Designing a minibinder against a bacterial HEAT repeat protein

The target was a bacterial HEAT repeat domain-containing protein, or possibly one domain of it. HEAT repeats are pairs of helices stacked side by side.

Target sequence: MTDSEIVNSKLLQDANIIVNNIYDLVNTKEAYPEAIHVLIGLIEEINDFNIKQGIVRALTVKEAKGKANYTLLKEYNKYNKSFSPQIESYCWAIGNAFTVIIQNNDFEDILEIIQDKQNGISRQMFIMALAKLPKRKMEAEDSLIDLLDDEAVILQTLYTLSRYKAQKAIPKIEMLLKNSNPFIQKVAQKSLAKFK

The site was mostly helical, running from the loop around Asn27, past Arg57, Pro85 and Trp92, to Tyr159 and Phe183. The starting binder, 91 residues long, met it mainly through helices 1 and 3.

Starting design: MDIDELQKSVYELMLQMAYELDEDMNVKTLEKLKKKLKKGRKALMKELEKEKKKGEGDKKYVEVLERNIKQFENAIYYVQQRIFGLLREEE

The predicted pose of the binder on its target:
Amino acid sequence: MTDSEIVNSKLLQDANIIVNNIYDLVNTKEAYPEAIHVLIGLIEEINDFNIKQGIVRALTVKEAKGKANYTLLKEYNKYNKSFSPQIESYCWAIGNAFTVIIQNNDFEDILEIIQDKQNGISRQMFIMALAKLPKRKMEAEDSLIDLLDDEAVILQTLYTLSRYKAQKAIPKIEMLLKNSNPFIQKVAQKSLAKFK
Amino acid sequence: MDIDELQKSVYELMLQMAYELDEDMNVKTLEKLKKKLKKGRKALMKELEKEKKKGEGDKKYVEVLERNIKQFENAIYYVQQRIFGLLREEE
């Protein structure tokens, strides 16, 4: 039985949901709260990364908040050092899920993820998800300022610093107005405008 | 195809439009971005197919193409996620 057939079968059996494949649940109008725990239980059993990514995408819903968080962080930490483009994409999608499902108690795990430069670009959406925890600004601020030197995440870092209105970051963001990359100059200008 | 130039221009466009650095985030604007991303992904897929048919294609170039295709796929899903979020908020 293929991984796609396993997922389809479990969704029918345990959630009473019929799909052609997992991507039928991605970005749909209808909520599927009965599928959330089924998908959480499946993701560690699935080997096909295209199907695993579909499960992550289906869990990128408000109904998974607080339910999927531990399992998705566990999955991230299992695969986060891979050089495979497909596995890197899977890890990026986990960070993207946290832009929807992040809770305050995820903060320390996410801070550790973004501080580790070996995690590469899969850190991008975890950084953006931190913008949804404004009460943790003071704890994250210095790490985010240091990440302005990290080209893999500089754009997402600027986003979150601007959403925090992190005044301490302003001098370093102003230096980026002279960056050799015109796109970074433009993003730095837009970021500074949000500080007023 | 100049892969470095393609990477730079589409990566910058994707990030400018997809990560809320664009002030006019509405469904119509996001649909236009999604179309551009799909067109870019299709062009990368054609280039990947062409390179694989060579038999002794550049392995580093193939990996660069595969990585970019995956980044485009992620960006497309992110934009779709944002469109869905806006439509859900209307009702």
């Amino acid at each position: 039985m293929t991984d796609s057939e396993i997922v389809n079968s479990k969704l029918l059996q345990d959630a009473n949901i019929i799909v052609n494949n997992i991507y039928d649940l991605v970005n749909t109008k209808e909520a599927y709260p009965e599928a959330i725990h089924v998908l959480i239980g499946l993701i560690e059993e699935i080997n096909d990364f295209n199907i695993k990514q579909g499960i992550v995408r289906a869990l990128t819903v408000k109904e998974a908040k607080g339910k999927a968080n531990y399992t998705l962080l566990k999955e991230y930490n299992k695969y986060n050092k891979s050089f495979s483009p497909q596995i890197e994409s899977y890890c990026w999608a986990i960070g993207n899920a946290f832009t929807v499902i992040i809770q305050n108690n995820d903060f320390e795990d996410i801070l550790e993820i973004i501080q580790d430069k070996q995690n590469g670009i899969s850190r991008q959406m975890f950084i953006m998800a931190l913008a949804k925890l404004p009460k943790r600004k003071m704890e994250a601020e210095d790490s985010l300022i240091d990440l302005l030197d990290d080209e893999a995440v500089i754009l997402q870092t600027l986003y979150t610093l601007s959403r925090y209105k992190a005044q301490k970051a302003i001098p370093k963001i102003e230096m980026l107005l002279k960056n050799s990359n015109p796109f970074i100059q433009k993003v730095a200008q837009k970021s500074l405008a949000k500080f007023k | 195809m100049d892969i470095d130039e393609l990477q730079k221009s589409v990566y910058e466009l994707m990030l400018q439009m997809a990560y809320e650095l664009d002030e006019d985030m509405n469904v119509k604007t996001l649909e236009k971005l999604k179309k551009k991303l799909k067109k870019g992904r299709k062009a990368l897929m054609k280039e990947l197919e062409k390179e694989k048919k060579k038999g002794e294609g550049d392995k580093k170039y193939v990996e660069v193409l595969e990585r970019n295709i995956k980044q485009f796929e992620n960006a497309i899903y992110y934009v779709q996620q944002r469109i869905f979020g806006l439509l859900r908020e209307e009702e």

All structures and outcomes here were computed, and none was measured experimentally. Each variant made swaps in the best binder so far, called the working design, and was compared with it.

1. Glu12→Val, Gln16→Tyr, Glu63→Ile and Tyr77→Lys together weakened the modelled interaction. None of the new side chains at 12, 16 and 63 kept steady contact. Binder Lys77 gave up tyrosine's contact with target Val26 and hydrogen-bonded to target Gln53 and Ser89, while binder Asn74 lost its own bond to Gln53. The binder also shifted, making blame hard to assign. The starting design stayed.

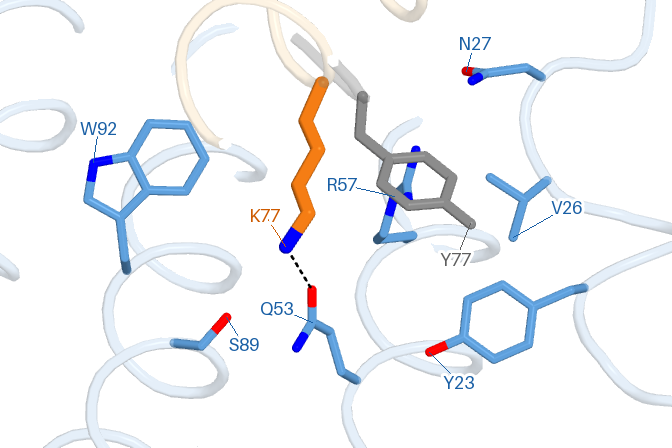
Tyr77→Lys near target Val26, Gln53, Arg57 and Ser89, with the old side chain gray, the new one orange and target residues blue. These views use one predicted model apiece and draw its polar contacts as dashes; the text goes by what most predictions agree on, which may be fewer bonds.

2. Asn74→Asp was expected to hurt and was dropped. The asparagine had hydrogen-bonded to target Gln53, Arg57 and Ser89 while resting against Trp92. Aspartate formed a salt bridge with Arg57 but lost Gln53. An amide can both donate and accept hydrogen bonds, which probably suited this spot better than a partly buried charge.

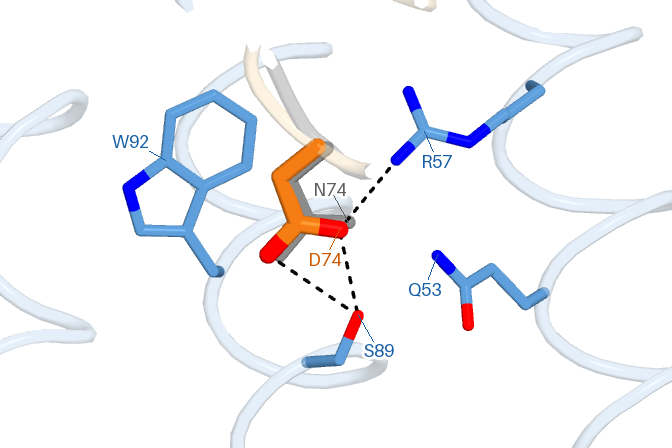
Asn74→Asp among target Gln53, Arg57, Ser89 and Trp92.

3. With Tyr19→Phe, Glu63→Phe, Lys70→Tyr and Gln81→Ala, the modelled interaction got stronger, and this became the working design. Binder Tyr19 had only grazed target Tyr159, whereas phenylalanine nestled among target Leu158, Tyr159, Val187, Lys190, Ser191 and Lys194. Binder Phe63 settled against target Pro85, Tyr70 kept the lysine's partners, and Ala81 gave up a hydrogen bond to target Asn96. Burying a ring without its hydroxyl at 19 was a plausible explanation, though no variant isolated it.

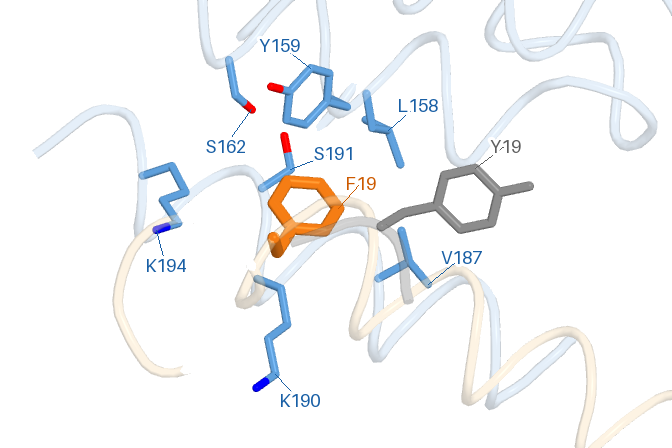
Tyr19→Phe among target Leu158, Tyr159, Val187 and Lys190, with the old binder laid onto the new pose.

4. Phe84→Glu made no real difference to the modelled interaction and was not kept. The ring had lain along target Asn27, Thr28 and Lys29, while glutamate touched only Asn27. That loop apparently did not need an aromatic partner here.

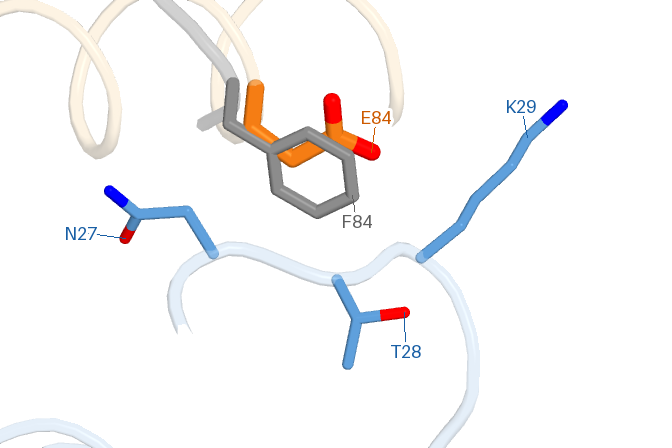
Phe84→Glu beside target Asn27, Thr28 and Lys29.

5. Phe63→Leu, Gln80→Lys and Glu91→Asp were expected neither to help nor to hurt, so the working design stood. Leucine covered target Pro85 as phenylalanine had, and binder position 80 still only brushed target Asn27. The shorter Asp91 lost the salt bridge to target Lys29, suggesting that this pairing mattered little.

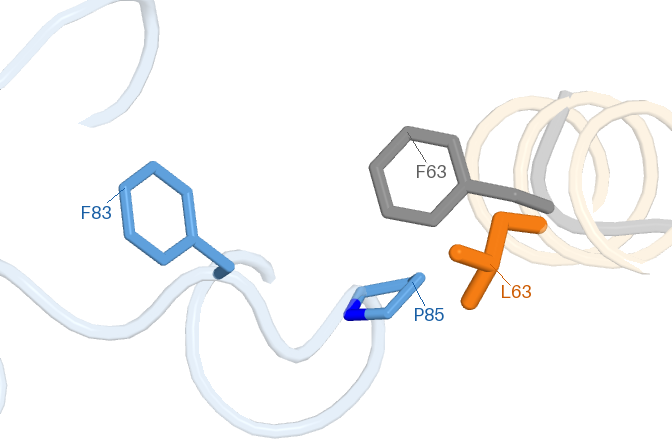
Phe63→Leu near target Phe83 and Pro85.

6. After Phe63→Met, Ala81→Gly and Glu91→Met, the modelled interaction stayed about level, and none was adopted. Binder Met63 also rested on target Pro85, which seemed to accept various hydrophobic partners. Gly81 remained marginal to the interface, and Met91 replaced the salt bridge to target Lys29 with nonpolar contact.

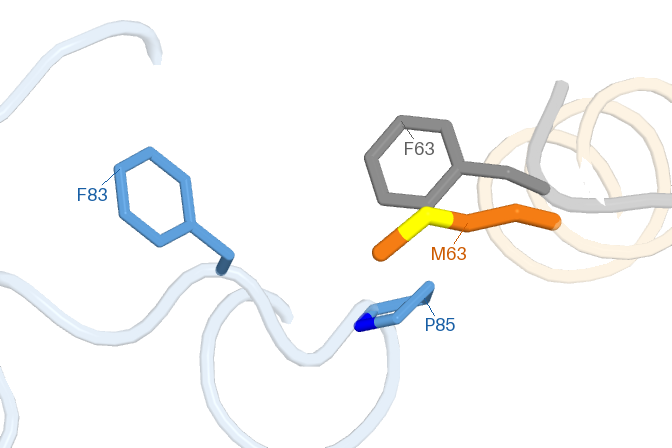
Phe63→Met near target Phe83 and Pro85.

7. Glu23→Asp left the modelled interaction essentially unchanged and was set aside. From the binder's loop, either acid could form a salt bridge with target Lys194, so length seemed unimportant.

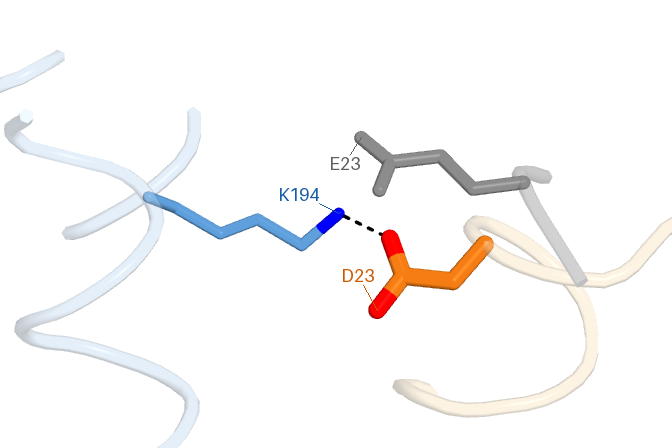
Glu23→Asp next to target Lys194.

8. Glu20→Asp, Glu66→Gln, Tyr70→Gln and Tyr77→Phe were expected to hurt badly and were discarded. Binder Asp20 lost the salt bridge to target Lys190, while Gln66 stayed on target Pro85. Binder Gln70 gained a hydrogen bond to target Ser89 but no longer touched Gln86. Binder Phe77 kept its neighbours, target Tyr23, Val26 and Arg57, and added a backbone hydrogen bond to Asn27. Losing the ring at 70 or the hydroxyl at 77 may have mattered, but the contacts did not explain so large a drop.

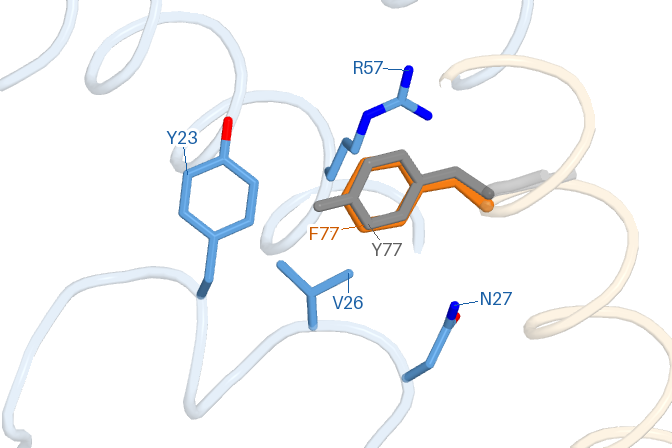
Tyr77→Phe against target Tyr23, Val26, Asn27 and Arg57.

9. Gln71→Met had little effect on the modelled interaction and was not retained. Both side chains leaned on target Ile121, so the greasier one found no new partner.

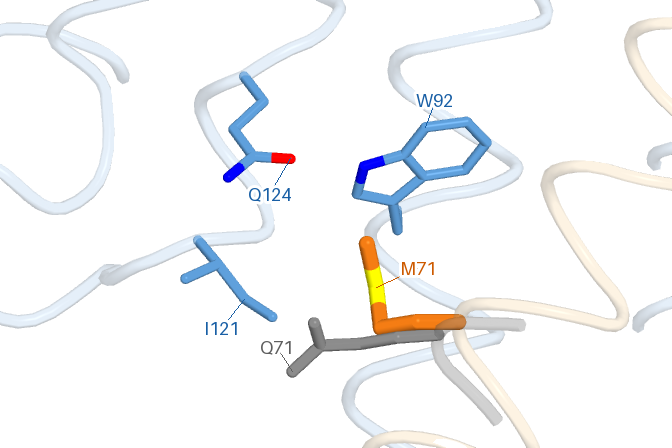
Gln71→Met near target Trp92, Ile121 and Gln124.

10. For Leu15→Tyr, the modelled interaction held roughly steady, and leucine stayed. It had touched target Lys186, Val187 and Lys190, whereas tyrosine kept only Val187. The extra bulk brought no apparent benefit.

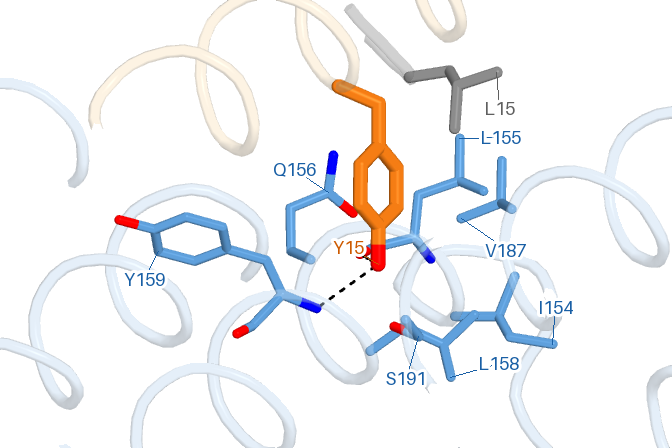
Leu15→Tyr near target Leu155, Tyr159 and Val187.

11. Tyr11→Phe, Leu15→Ala and Glu23→Asp came out about even in the modelled interaction and were passed over. Binder Phe11 added target Leu155 to its contact with Phe183, and Ala15 moved from leucine's partners to that same pair. This time binder Asp23 lost target Lys194. This stretch of the binder seemed able to rearrange at little cost.

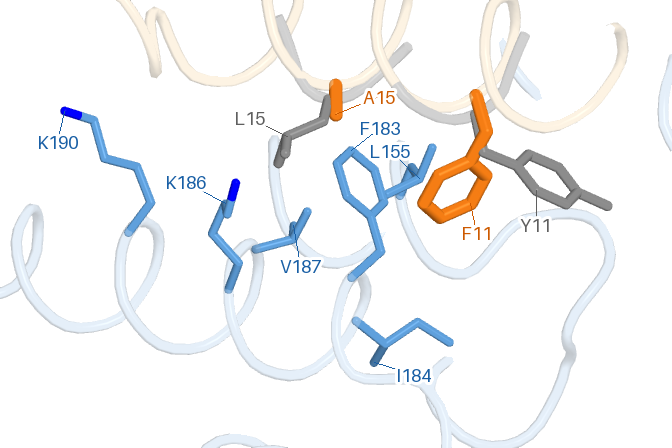
Leu15→Ala and Tyr11→Phe near target Leu155, Phe183 and Val187.

12. Phe63→Trp, Gln71→Tyr and Phe84→Tyr were expected to change little, and the working design remained. Binder Trp63 kept target Pro85 and hydrogen-bonded to the backbone of target Phe83. Binder Tyr71 reached beyond target Ile121 to Trp92 and Gln124, but Tyr84 lost target Thr28 and Lys29. Gains and losses may have cancelled.

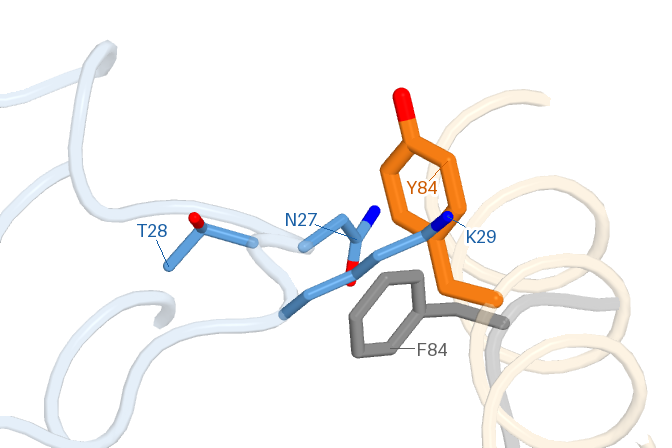
Phe84→Tyr beside target Asn27, Thr28 and Lys29.

13. Glu12→Met neither strengthened nor weakened the modelled interaction appreciably, so glutamate stayed. The swap traded a salt bridge with target Lys186 for nonpolar contact with target Phe183, seemingly an even exchange.

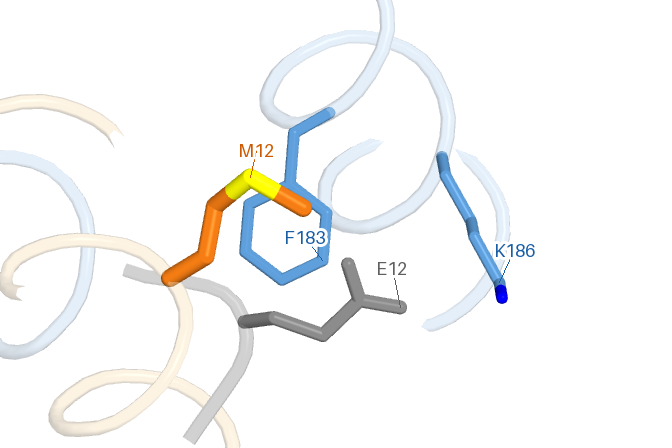
Glu12→Met near target Phe183 and Lys186.

14. Gln71→Met, Tyr78→Lys and Phe84→Val were expected to help, and all were carried forward. Binder Met71 now touched target Trp92 as well as Ile121. Binder Lys78 preserved tyrosine's contact with target Met125 and added a hydrogen bond to Asn96, a good use of a long chain with a polar tip. Val84 kept target Asn27 and Lys29 but not Thr28. Since Met71 alone had been neutral, the gain probably depended on the other swaps or the combination.

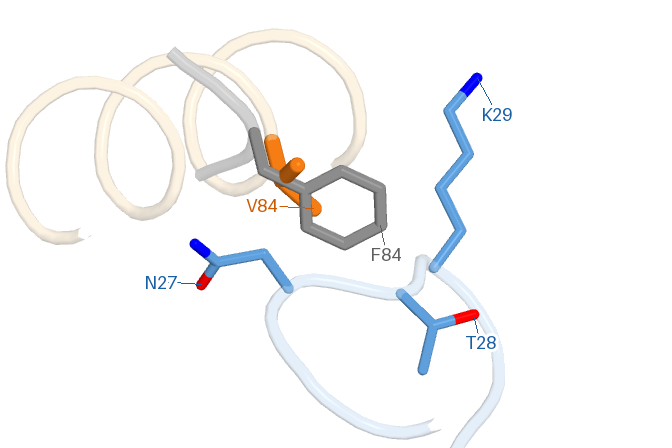
Phe84→Val beside target Asn27, Thr28 and Lys29.

15. Ala18→Val made the modelled interaction stronger and joined the working design. Alanine had made no lasting contact, while valine reached target Met128, Leu155, Gln156 and Tyr159. Binder Phe19 also regained target Leu158. The branched side chain probably filled a largely hydrophobic gap that a methyl group left open.

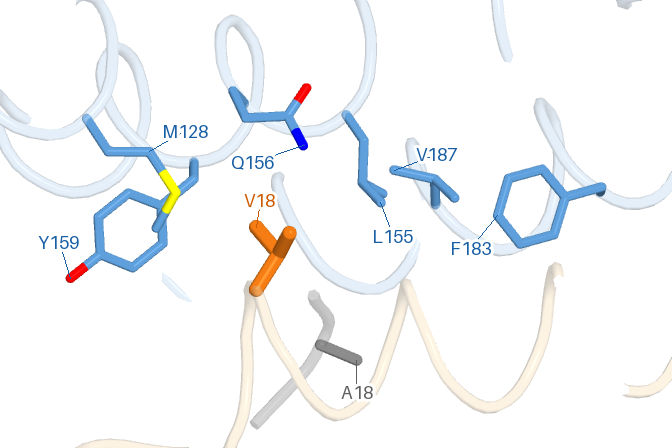
Ala18→Val among target Met128, Leu155, Gln156 and Tyr159.

16. Arg67→Asn left the modelled interaction far weaker and was rejected. The arginine had formed a salt bridge with target Glu88 and lain against Ile121, whereas asparagine touched only Pro85. Binder Met71 also lost target Trp92 and Ile121. Arginine's charge and reach likely supported this whole patch.

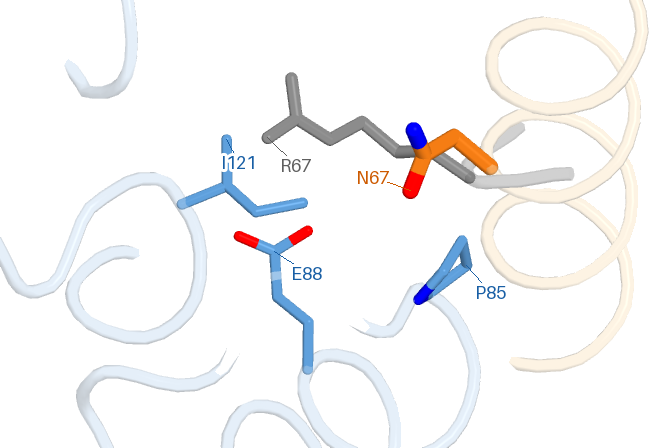
Arg67→Asn near target Pro85, Glu88 and Ile121.

The best design was variant 15, which also carried the swaps from variants 3 and 14. Its modelled interaction was far stronger than the starting design's, and its interface was predicted with confidence.

Final design: MDIDELQKSVYELMLQMVFELDEDMNVKTLEKLKKKLKKGRKALMKELEKEKKKGEGDKKYVFVLERNIYMFENAIYKVQARIVGLLREEE

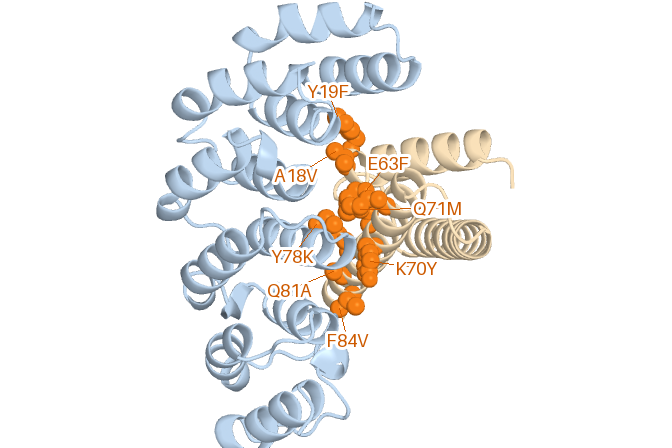
The final complex, with the target pale blue, the binder pale orange and side chains that differ from the start as orange spheres.

On binder helix 1, the predictions favored hydrophobic side chains around target Tyr159: valine at 18, supported by a single swap, and phenylalanine at 19, which arrived in a group. On helix 3, they favored a long, positive Arg67 facing target Glu88 and a neutral Asn74 bonding to target Gln53, Arg57 and Ser89. With less certainty, they favored tyrosines at binder positions 70 and 77, and Met71, Lys78 and Val84 as a set.

Binder positions 12, 15, 23, 63, 84 and 91 tolerated change, and extra bulk at 15 or 63 brought no predicted gain. The changes to avoid were a short, neutral residue at 67, an acid at 74, and the combinations that replaced Tyr77.